Student: The target is a phosphoglycolate phosphatase from Prolixibacteraceae: MTNFSHLIFDLDGTLINSKPGLVKSLNHMLRQMGIDLDGELIIDQLIGPPIQDGLKKVLGFNNKQVELGIRLFREYYSQQGLYEGELYAGVLELLEELQQQGKQLFVATSKKDQFMITVLRHFELDRYLIDAQGAGDGGRHTKAGLITELMNRNQVIPSEKVVMIGDTKYDIIGGQANEISTIAVGYGFGNSAELQELEPDYFVDEVEELFELLV

The starting minibinder is: MPSLDELIERIKIDMEELAAKFMEKMGDNIEFKERILEVLEKAMEQLEELREEVEKSGDGEGNRWDYLEKFFKLRDDLEDEFEEILEEYEE

A model of the two together, with the target as the first chain:
């Protein structure tokens, strides 16, 4: 039983299983660009980092291909893909209980801030959150930077009472860079061995374990 | 949640940075830069109109997430318009 006062969650792979919509958006992009590849095979490598970095690293895109790819990805994502997912079972109960205990809840995600807002409202997560930070066009691309901005804006001072909760290495690195506690969740999109190598303060495999740890 | 003033300032800064970024893409093309600035000015007017709507409705009655969504959409629509202008000049 932990006693955190400020809890910052990642979105995709932590609160929302958004993989179906992300895969469909990726496949739309790949087909339009004439790339014969099933997006399901690479999607896990693309979730977490900024999409630009993922496209370069995983697909070898140059800058023009990245720009085209993002535009094509967003054609499907903005119209349909962002709605195609579901909350992990137990997430609403967790957030409701934490809110009733007076905890301050936040989201920090690499998702573009407009899409983040749409998704949060679609899944009715917004009612639990004090604030949320997505990626803006102003170049705040690392999870560490997003967490810093969110904390500064809300006058949150680094301490062991503040925790970053996420499913990819970027969440753990981001939390550690801000000198706050970290919880890695194994049920999302990240690689569990990579997560554990980063020595998060806690590791859980299921939302129920997260509930037992935080509630 | 940031105050309405903080949100407006964030959006203004984002929009100005977007315009500056796009104006550099075509070098010294004056016509292109003037097109970008004209569109930016219109967007700034739209932002101010939205601010006034929020202030008339009162802070305690509105859904602040709804207003945040509208402000982000305005900024992102501006970027889309800049992209369209850029495509015209790259042809």
């Amino acid at each position: 039983m932990t006693n955190f006062s400020h809890l910052i969650f990642d979105l995709d792979g932590t609160l929302i299983n958004s993989k179906p919509g992300l895969v469909k958006s990726l496949n739309h992009m790949l087909r339009q660009m004439g790339i014969d590849l099933d997006g399901e095979l690479i999607i896990d490598q693309l979730i977490g980092p900024p999409i630009q970095d993922g496209l370069k690293k995983v697909l070898g895109f140059n800058n023009k291909q990245v720009e085209l790819g993002i535009r094509l990805f967003r054609e499907y994502y903005s119209q349909q893909g962002l709605y195609e997912g579901e909350l992990y079972a137990g997430v609403l109960e967790l957030l409701e209980e934490l809110q009733q205990q007076g905890k301050q809840l936040f989201v920090a995600t690499s998702k573009k801030d407009q899409f983040m807002i749409t998704v949060l409202r679609h899944f009715e997560l917004d009612r639990y959150l004090i604030d949320a930070q997505g990626a803006g066009d102003g170049g705040r691309h690392t999870k560490a930077g997003l967490i810093t901005e969110l904390m500064n804006r809300n006058q949150v001072i680094p301490s062991e009472k503040v925790v970053m909760i996420g499913d990819t290495k970027y969440d753990i690195i981001g939390g550690q860079a801000n000198e706050i506690s970290t919880i890695a969740v194994g049920y999302g999109f990240g690689n569990s061995a990579e997560l554990q190598e980063l020595e998060p303060d806690y590791f859980v495999d299921e939302v129920e374990e997260l509930f037992e740890l935080l509630v | 949640m940031p105050s309405l003033d903080e949100l407006i300032e964030r959006i203004k800064i984002d929009m100005e940075e977007l315009a500056a970024k796009f104006m550099e893409k075509m070098g010294d093309n004056i016509e292109f830069k003037e097109r970008i600035l004209e569109v930016l000015e219109k967007a700034m007017e739209q932002l101010e109109e939205l601010r006034e709507e929020v202030e008339k409705s009162g802070d305690g009655e509105g859904n602040r997430w709804d207003y945040l969504e509208k402000f982000f959409k305005l900024r992102d629509d501006l970027e889309d318009e800049f992209e369209e202008i850029l495509e015209e000049y790259e042809e």

Tutor: All structures and outcomes here are computed predictions, with no experimental confirmation.

Student: The first candidate is D66->P/F72->W/K73->Y, in the binder's third helix. D66 forms a salt bridge with target R121, F72 rests against target D113, Q114 and I117, and K73 grazes Q114. Is predicted binding better, worse or the same?

Tutor: Far worse, so the starting design stays. No reliable pose emerges. Proline may disrupt the helix and tryptophan may crowd the interface, but their effects can't be separated.

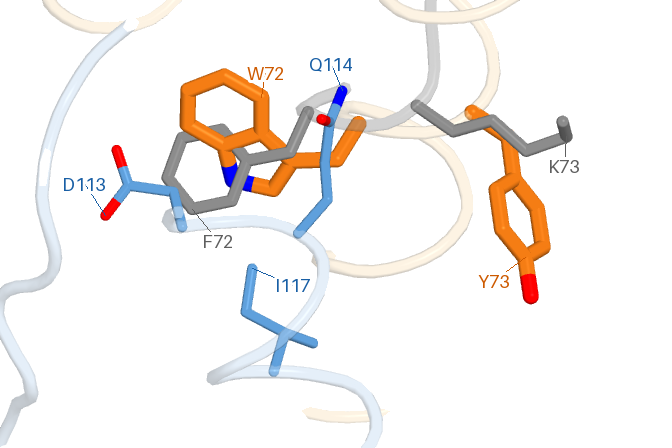
F72->W and K73->Y near target D113, Q114 and I117, with old side chains gray, new ones orange and target residues blue. In every panel, a dashed line is a polar contact in that particular model; a bond that most other predictions lack is treated as absent in the text.

Student: Binder S3, in the opening loop, has no lasting contact, L68 brushes target I117, and D76 pairs with target K112 and touches Q114. Does S3->N/L68->M/D76->Y do anything to binding?

Tutor: Yes, it is predicted to strengthen it, and this becomes the best design so far. Y76 lies against target Q114 and F115, while N3 and M68 behave like their predecessors. The ring's packing may outweigh the lost salt bridges, at position 76 and between binder R10 and target D113, though no replacement is isolated.

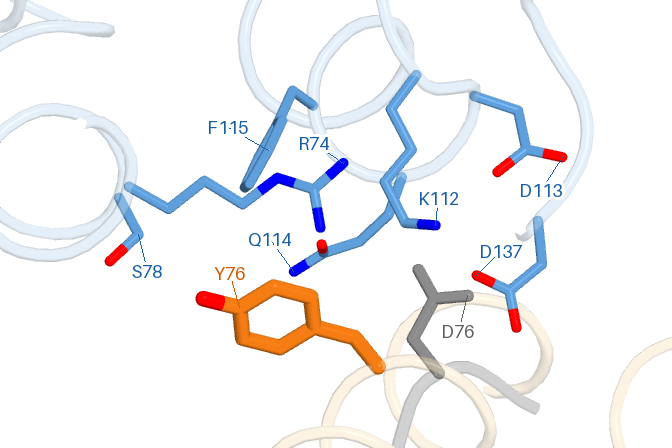
D76->Y with target K112, Q114, F115 and neighbors.

Student: Should D66->E/F72->H/R75->K go into affinity maturation? Binder D66 and F72 have their original contacts, and R75 pairs with target D113 near the like-charged K112.

Tutor: No, it seems to undermine predicted binding. H72 and K75 keep their main partners, but E66 touches target R121 without a salt bridge, and binder W65 loses target I117. A weaker charge pairing and a more polar ring could both contribute.

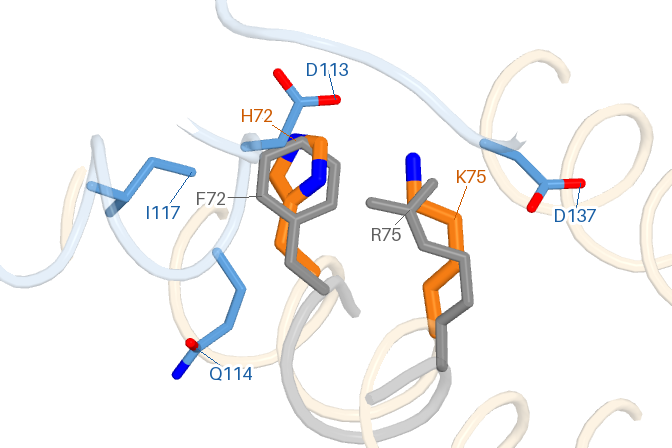
F72->H and R75->K near target D113, Q114, I117 and D137.

Student: Binder R64, in the third helix, hydrogen-bonds to the backbone of target L129 and I130. Would R64->K be an upgrade?

Tutor: No, more of a wash in the predictions, so R64 stays. Lysine keeps the I130 bond, and binder R75 gains a salt bridge with target D137. A long side chain that donates hydrogen bonds may be enough here.

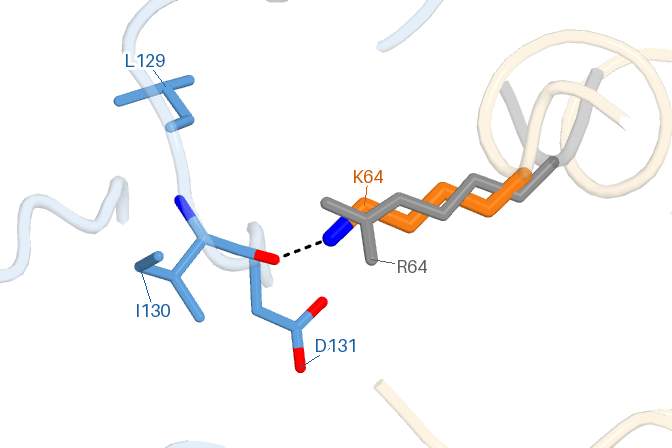
R64->K beside target L129, I130 and D131.

Student: Does R75->L, replacing the binder's partner for target D113, reduce affinity?

Tutor: No, predicted affinity seems steady, and R75 is kept. Leucine leans on target D137, while binder R10 regains its bridge to D113, which may compensate.

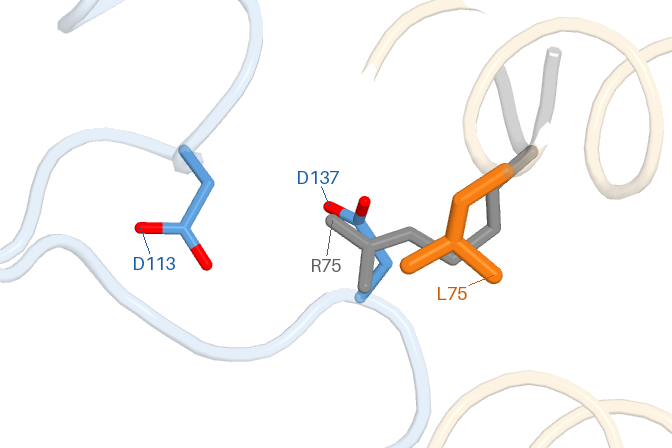
R75->L with target D113 and D137.

Student: Binder E69 lies against target I117 and pairs with R121, while E79, further along the helix, pairs with target K112. Is E69->S/E79->W better, worse or the same?

Tutor: Far worse, by prediction. S69 hardly reaches I117 or R121, and W79 only skims target R74. Removing both acids probably leaves the target's positive charges poorly matched, and serine offers little packing.

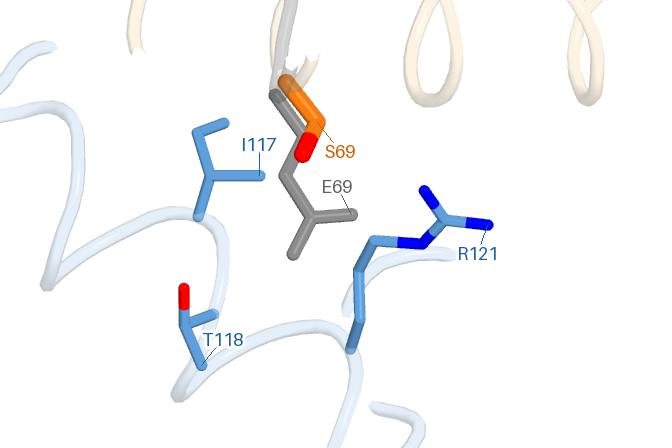
E69->S near target I117, T118 and R121.

Student: Binder P2, in the opening loop, rests on target R153, R64 bonds to the target backbone, and D66 pairs with target R121. Does P2->A/R64->N/D66->E change binding?

Tutor: Yes, it weakens modelled binding. A2 just brushes target D131, N64 has no stable contact, and E66 again touches R121 without a bridge. Asparagine is probably too short to reach the backbone, though any of these losses could matter.

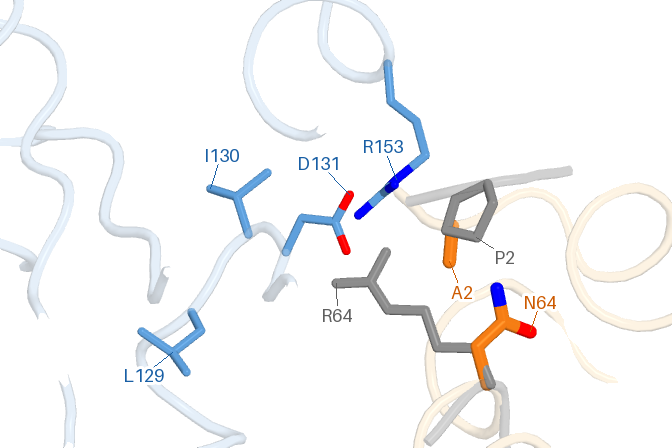
P2->A and R64->N near target L129, I130, D131 and R153.

Student: Should P2->K/R64->V go forward? It replaces the same binder contacts with target R153, L129 and I130.

Tutor: No, it seems to undermine predicted binding severely. K2 only grazes target N154, and V64 has no steady partner. Binder R75 switches from target D113 to D137, and binder W65 gains a backbone hydrogen bond with target R121. Valine's side chain cannot donate hydrogen bonds and suits helices poorly, which may explain part of the drop.

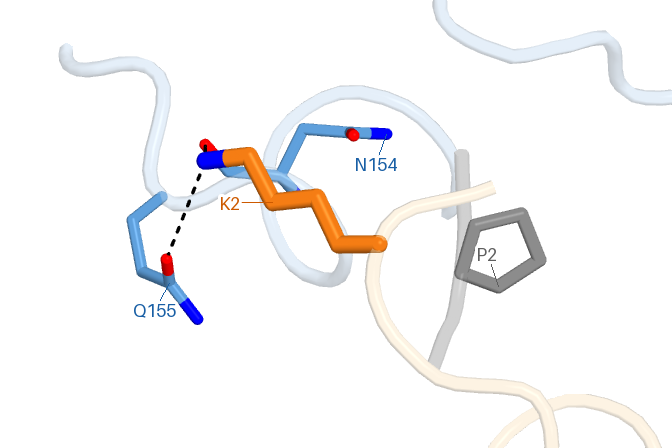
P2->K near target N154 and Q155, with the old binder laid onto the new pose.

Student: Binder W65 nestles among target I117, D126, L129, D131 and A132. D66 holds target R121, and F72 covers target D113, Q114 and I117. Would W65->M/D66->E/F72->K be an upgrade?

Tutor: No, a large predicted downgrade, with no dependable pose. Losing both aromatic rings plausibly removes much of the interface's packing, although D66->E may contribute.

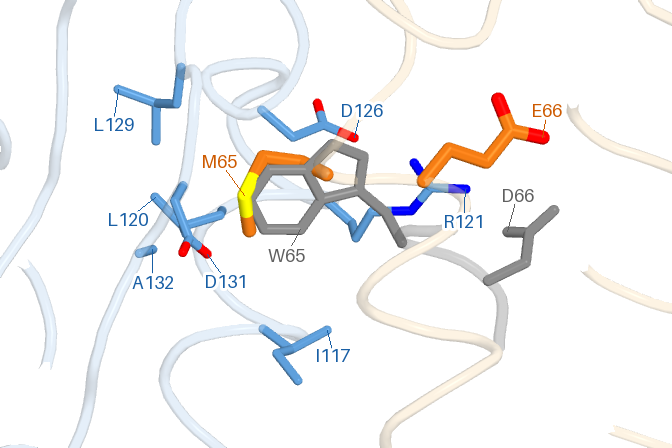
W65->M and D66->E with target I117, R121, D126, L129 and neighbors.

Student: Binder E69 and F72 both touch target I117, and E69 pairs with R121. Does E69->K/F72->Y reduce affinity?

Tutor: Yes, predicted affinity falls sharply, and the binder has no convincing placement. Lysine would put a positive charge beside target R121, a likely problem, but the tyrosine's effect is unresolved.

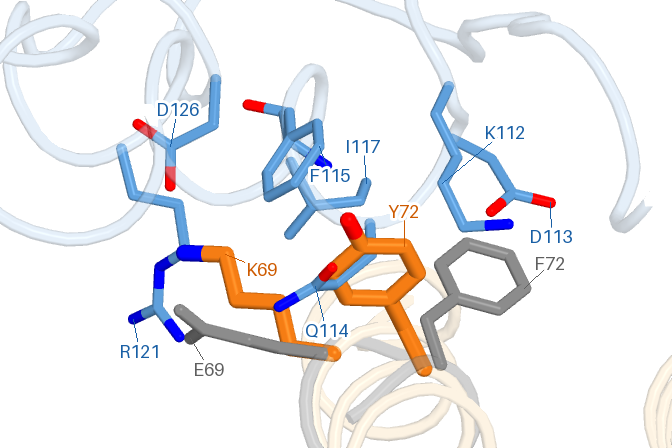
F72->Y and E69->K near target D113, Q114, I117 and R121, with the variant laid onto the earlier pose.

Student: K25, in the binder's first helix, pairs with target E67, while D80, in the third, has no regular contact. Is K25->Y/D80->V better, worse or the same?

Tutor: Better, by prediction, making it the best design so far. Y25 only brushes E67, V80 has no steady partner, and binder M68 now settles against target I117. The binder may sit slightly differently, but the replaced residues' own contacts don't explain the gain.

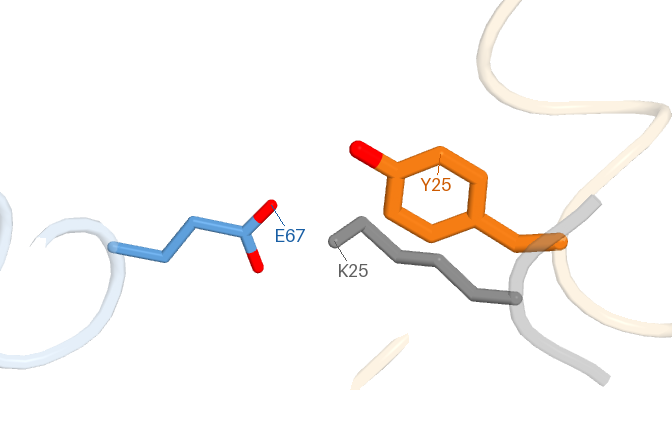
K25->Y beside target E67.

Student: Binder E83, late in the third helix, lies against target R71. Does E83->D affect binding?

Tutor: Not really, it's predicted to be neutral, so E83 stays. The shorter aspartate loses the contact, suggesting that it contributes little.

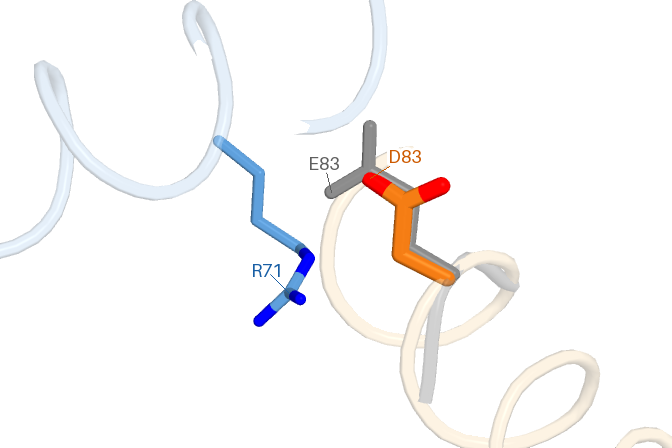
E83->D beside target R71.

Student: Should W65->Y/F72->L/E87->L go into maturation? Binder W65 spans target I117, R121, D126, L129, D131 and A132. F72 has its usual partners, and E87 pairs with target R71.

Tutor: No, it seems to cut predicted binding greatly. Y65 keeps only I117, R121 and D126, L72 loses I117, and L87 touches target L68 without the bridge. Binder M1, P2 and M68 lose contacts too. Smaller side chains probably cover this surface less well, though the cost can't be assigned to one replacement.

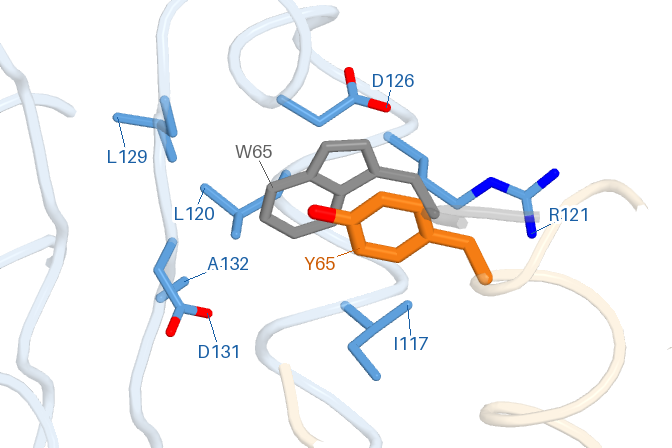
W65->Y among target I117, R121, D126, L129, D131 and A132.

Student: Binder Y76 now lies against target K112, Q114 and F115, while E69 and E87 pair with target R121 and R71. Would E69->D/Y76->K/E87->K be an upgrade?

Tutor: No, a predicted downgrade. D69 keeps target I117 but loses its bridge, K76 touches only Q114, and K87 has no lasting contact. Binder M1, P2 and E79 also lose partners, though binder R10 gains target H141 and E149. Lysines probably suit the surroundings of K112 and R71 poorly, and aspartate may be too short at 69.

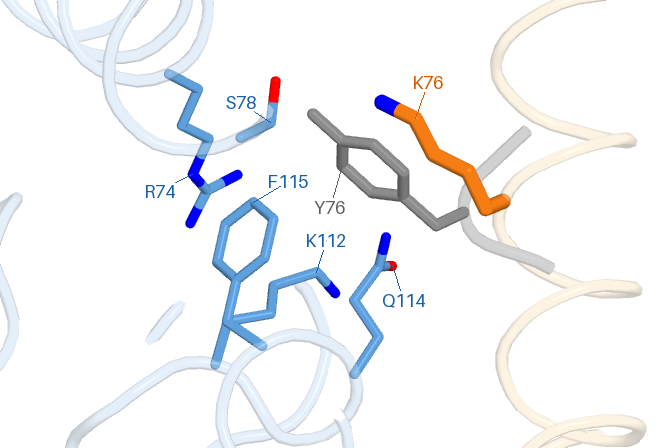
Y76->K near target K112, Q114, F115 and neighbors.

Student: Binder P2 now rests on target D131 and R153. Does P2->R reduce affinity?

Tutor: No, predicted affinity increases, and the replacement is kept. R2 forms a salt bridge with D131 and still lies against R153 despite their like charges. That bridge apparently outweighs binder M1 losing D131 and binder E79 losing target K112. Charge alone may not suffice, since lysine made no such bridge, although it came with R64->V in an earlier design.

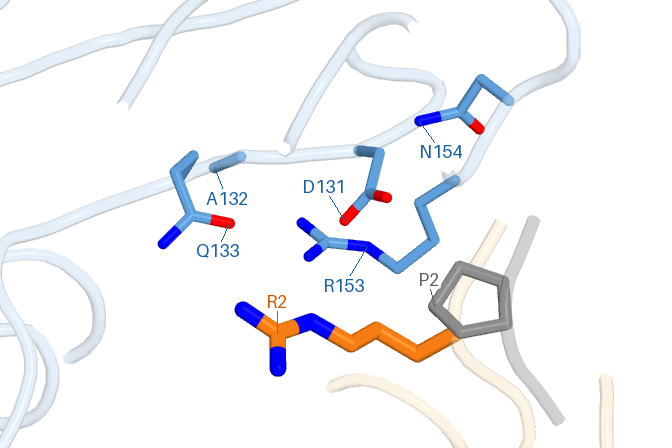
P2->R with target D131, R153 and neighbors.

Student: Which design is best overall, and what does this target want?

Tutor: The best carries P2->R/S3->N/K25->Y/L68->M/D76->Y/D80->V, with a confident interface and far better predicted binding than the start: MRNLDELIERIKIDMEELAAKFMEYMGDNIEFKERILEVLEKAMEQLEELREEVEKSGDGEGNRWDYMEKFFKLRYDLEVEFEEILEEYEE

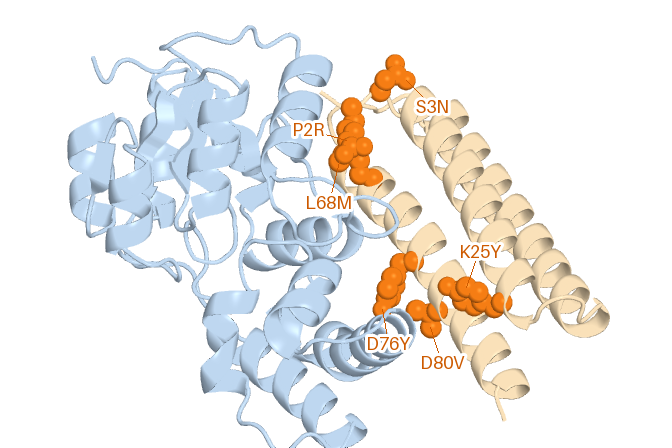
The final complex, with the target pale blue, the binder pale orange and side chains that differ from the start as orange spheres.

Tutor: The predictions favor an interface carried by the binder's third helix, with tryptophan at 65 in the target patch from I117 to A132, phenylalanine at 72 against target Q114 and I117, and tyrosine at 76 against target Q114 and F115. They favor aspartate at 66 and glutamate at 69 facing target R121, and arginine or lysine at 64. Most of these preferences are inferred from combined replacements. The cleanest gain is arginine at 2, reaching target D131, while 75 and 83 tolerate the changes tried alone.

They suggest avoiding proline within that helix, smaller side chains at 64, 65 and 72, and lysines facing target R121, K112 or R71.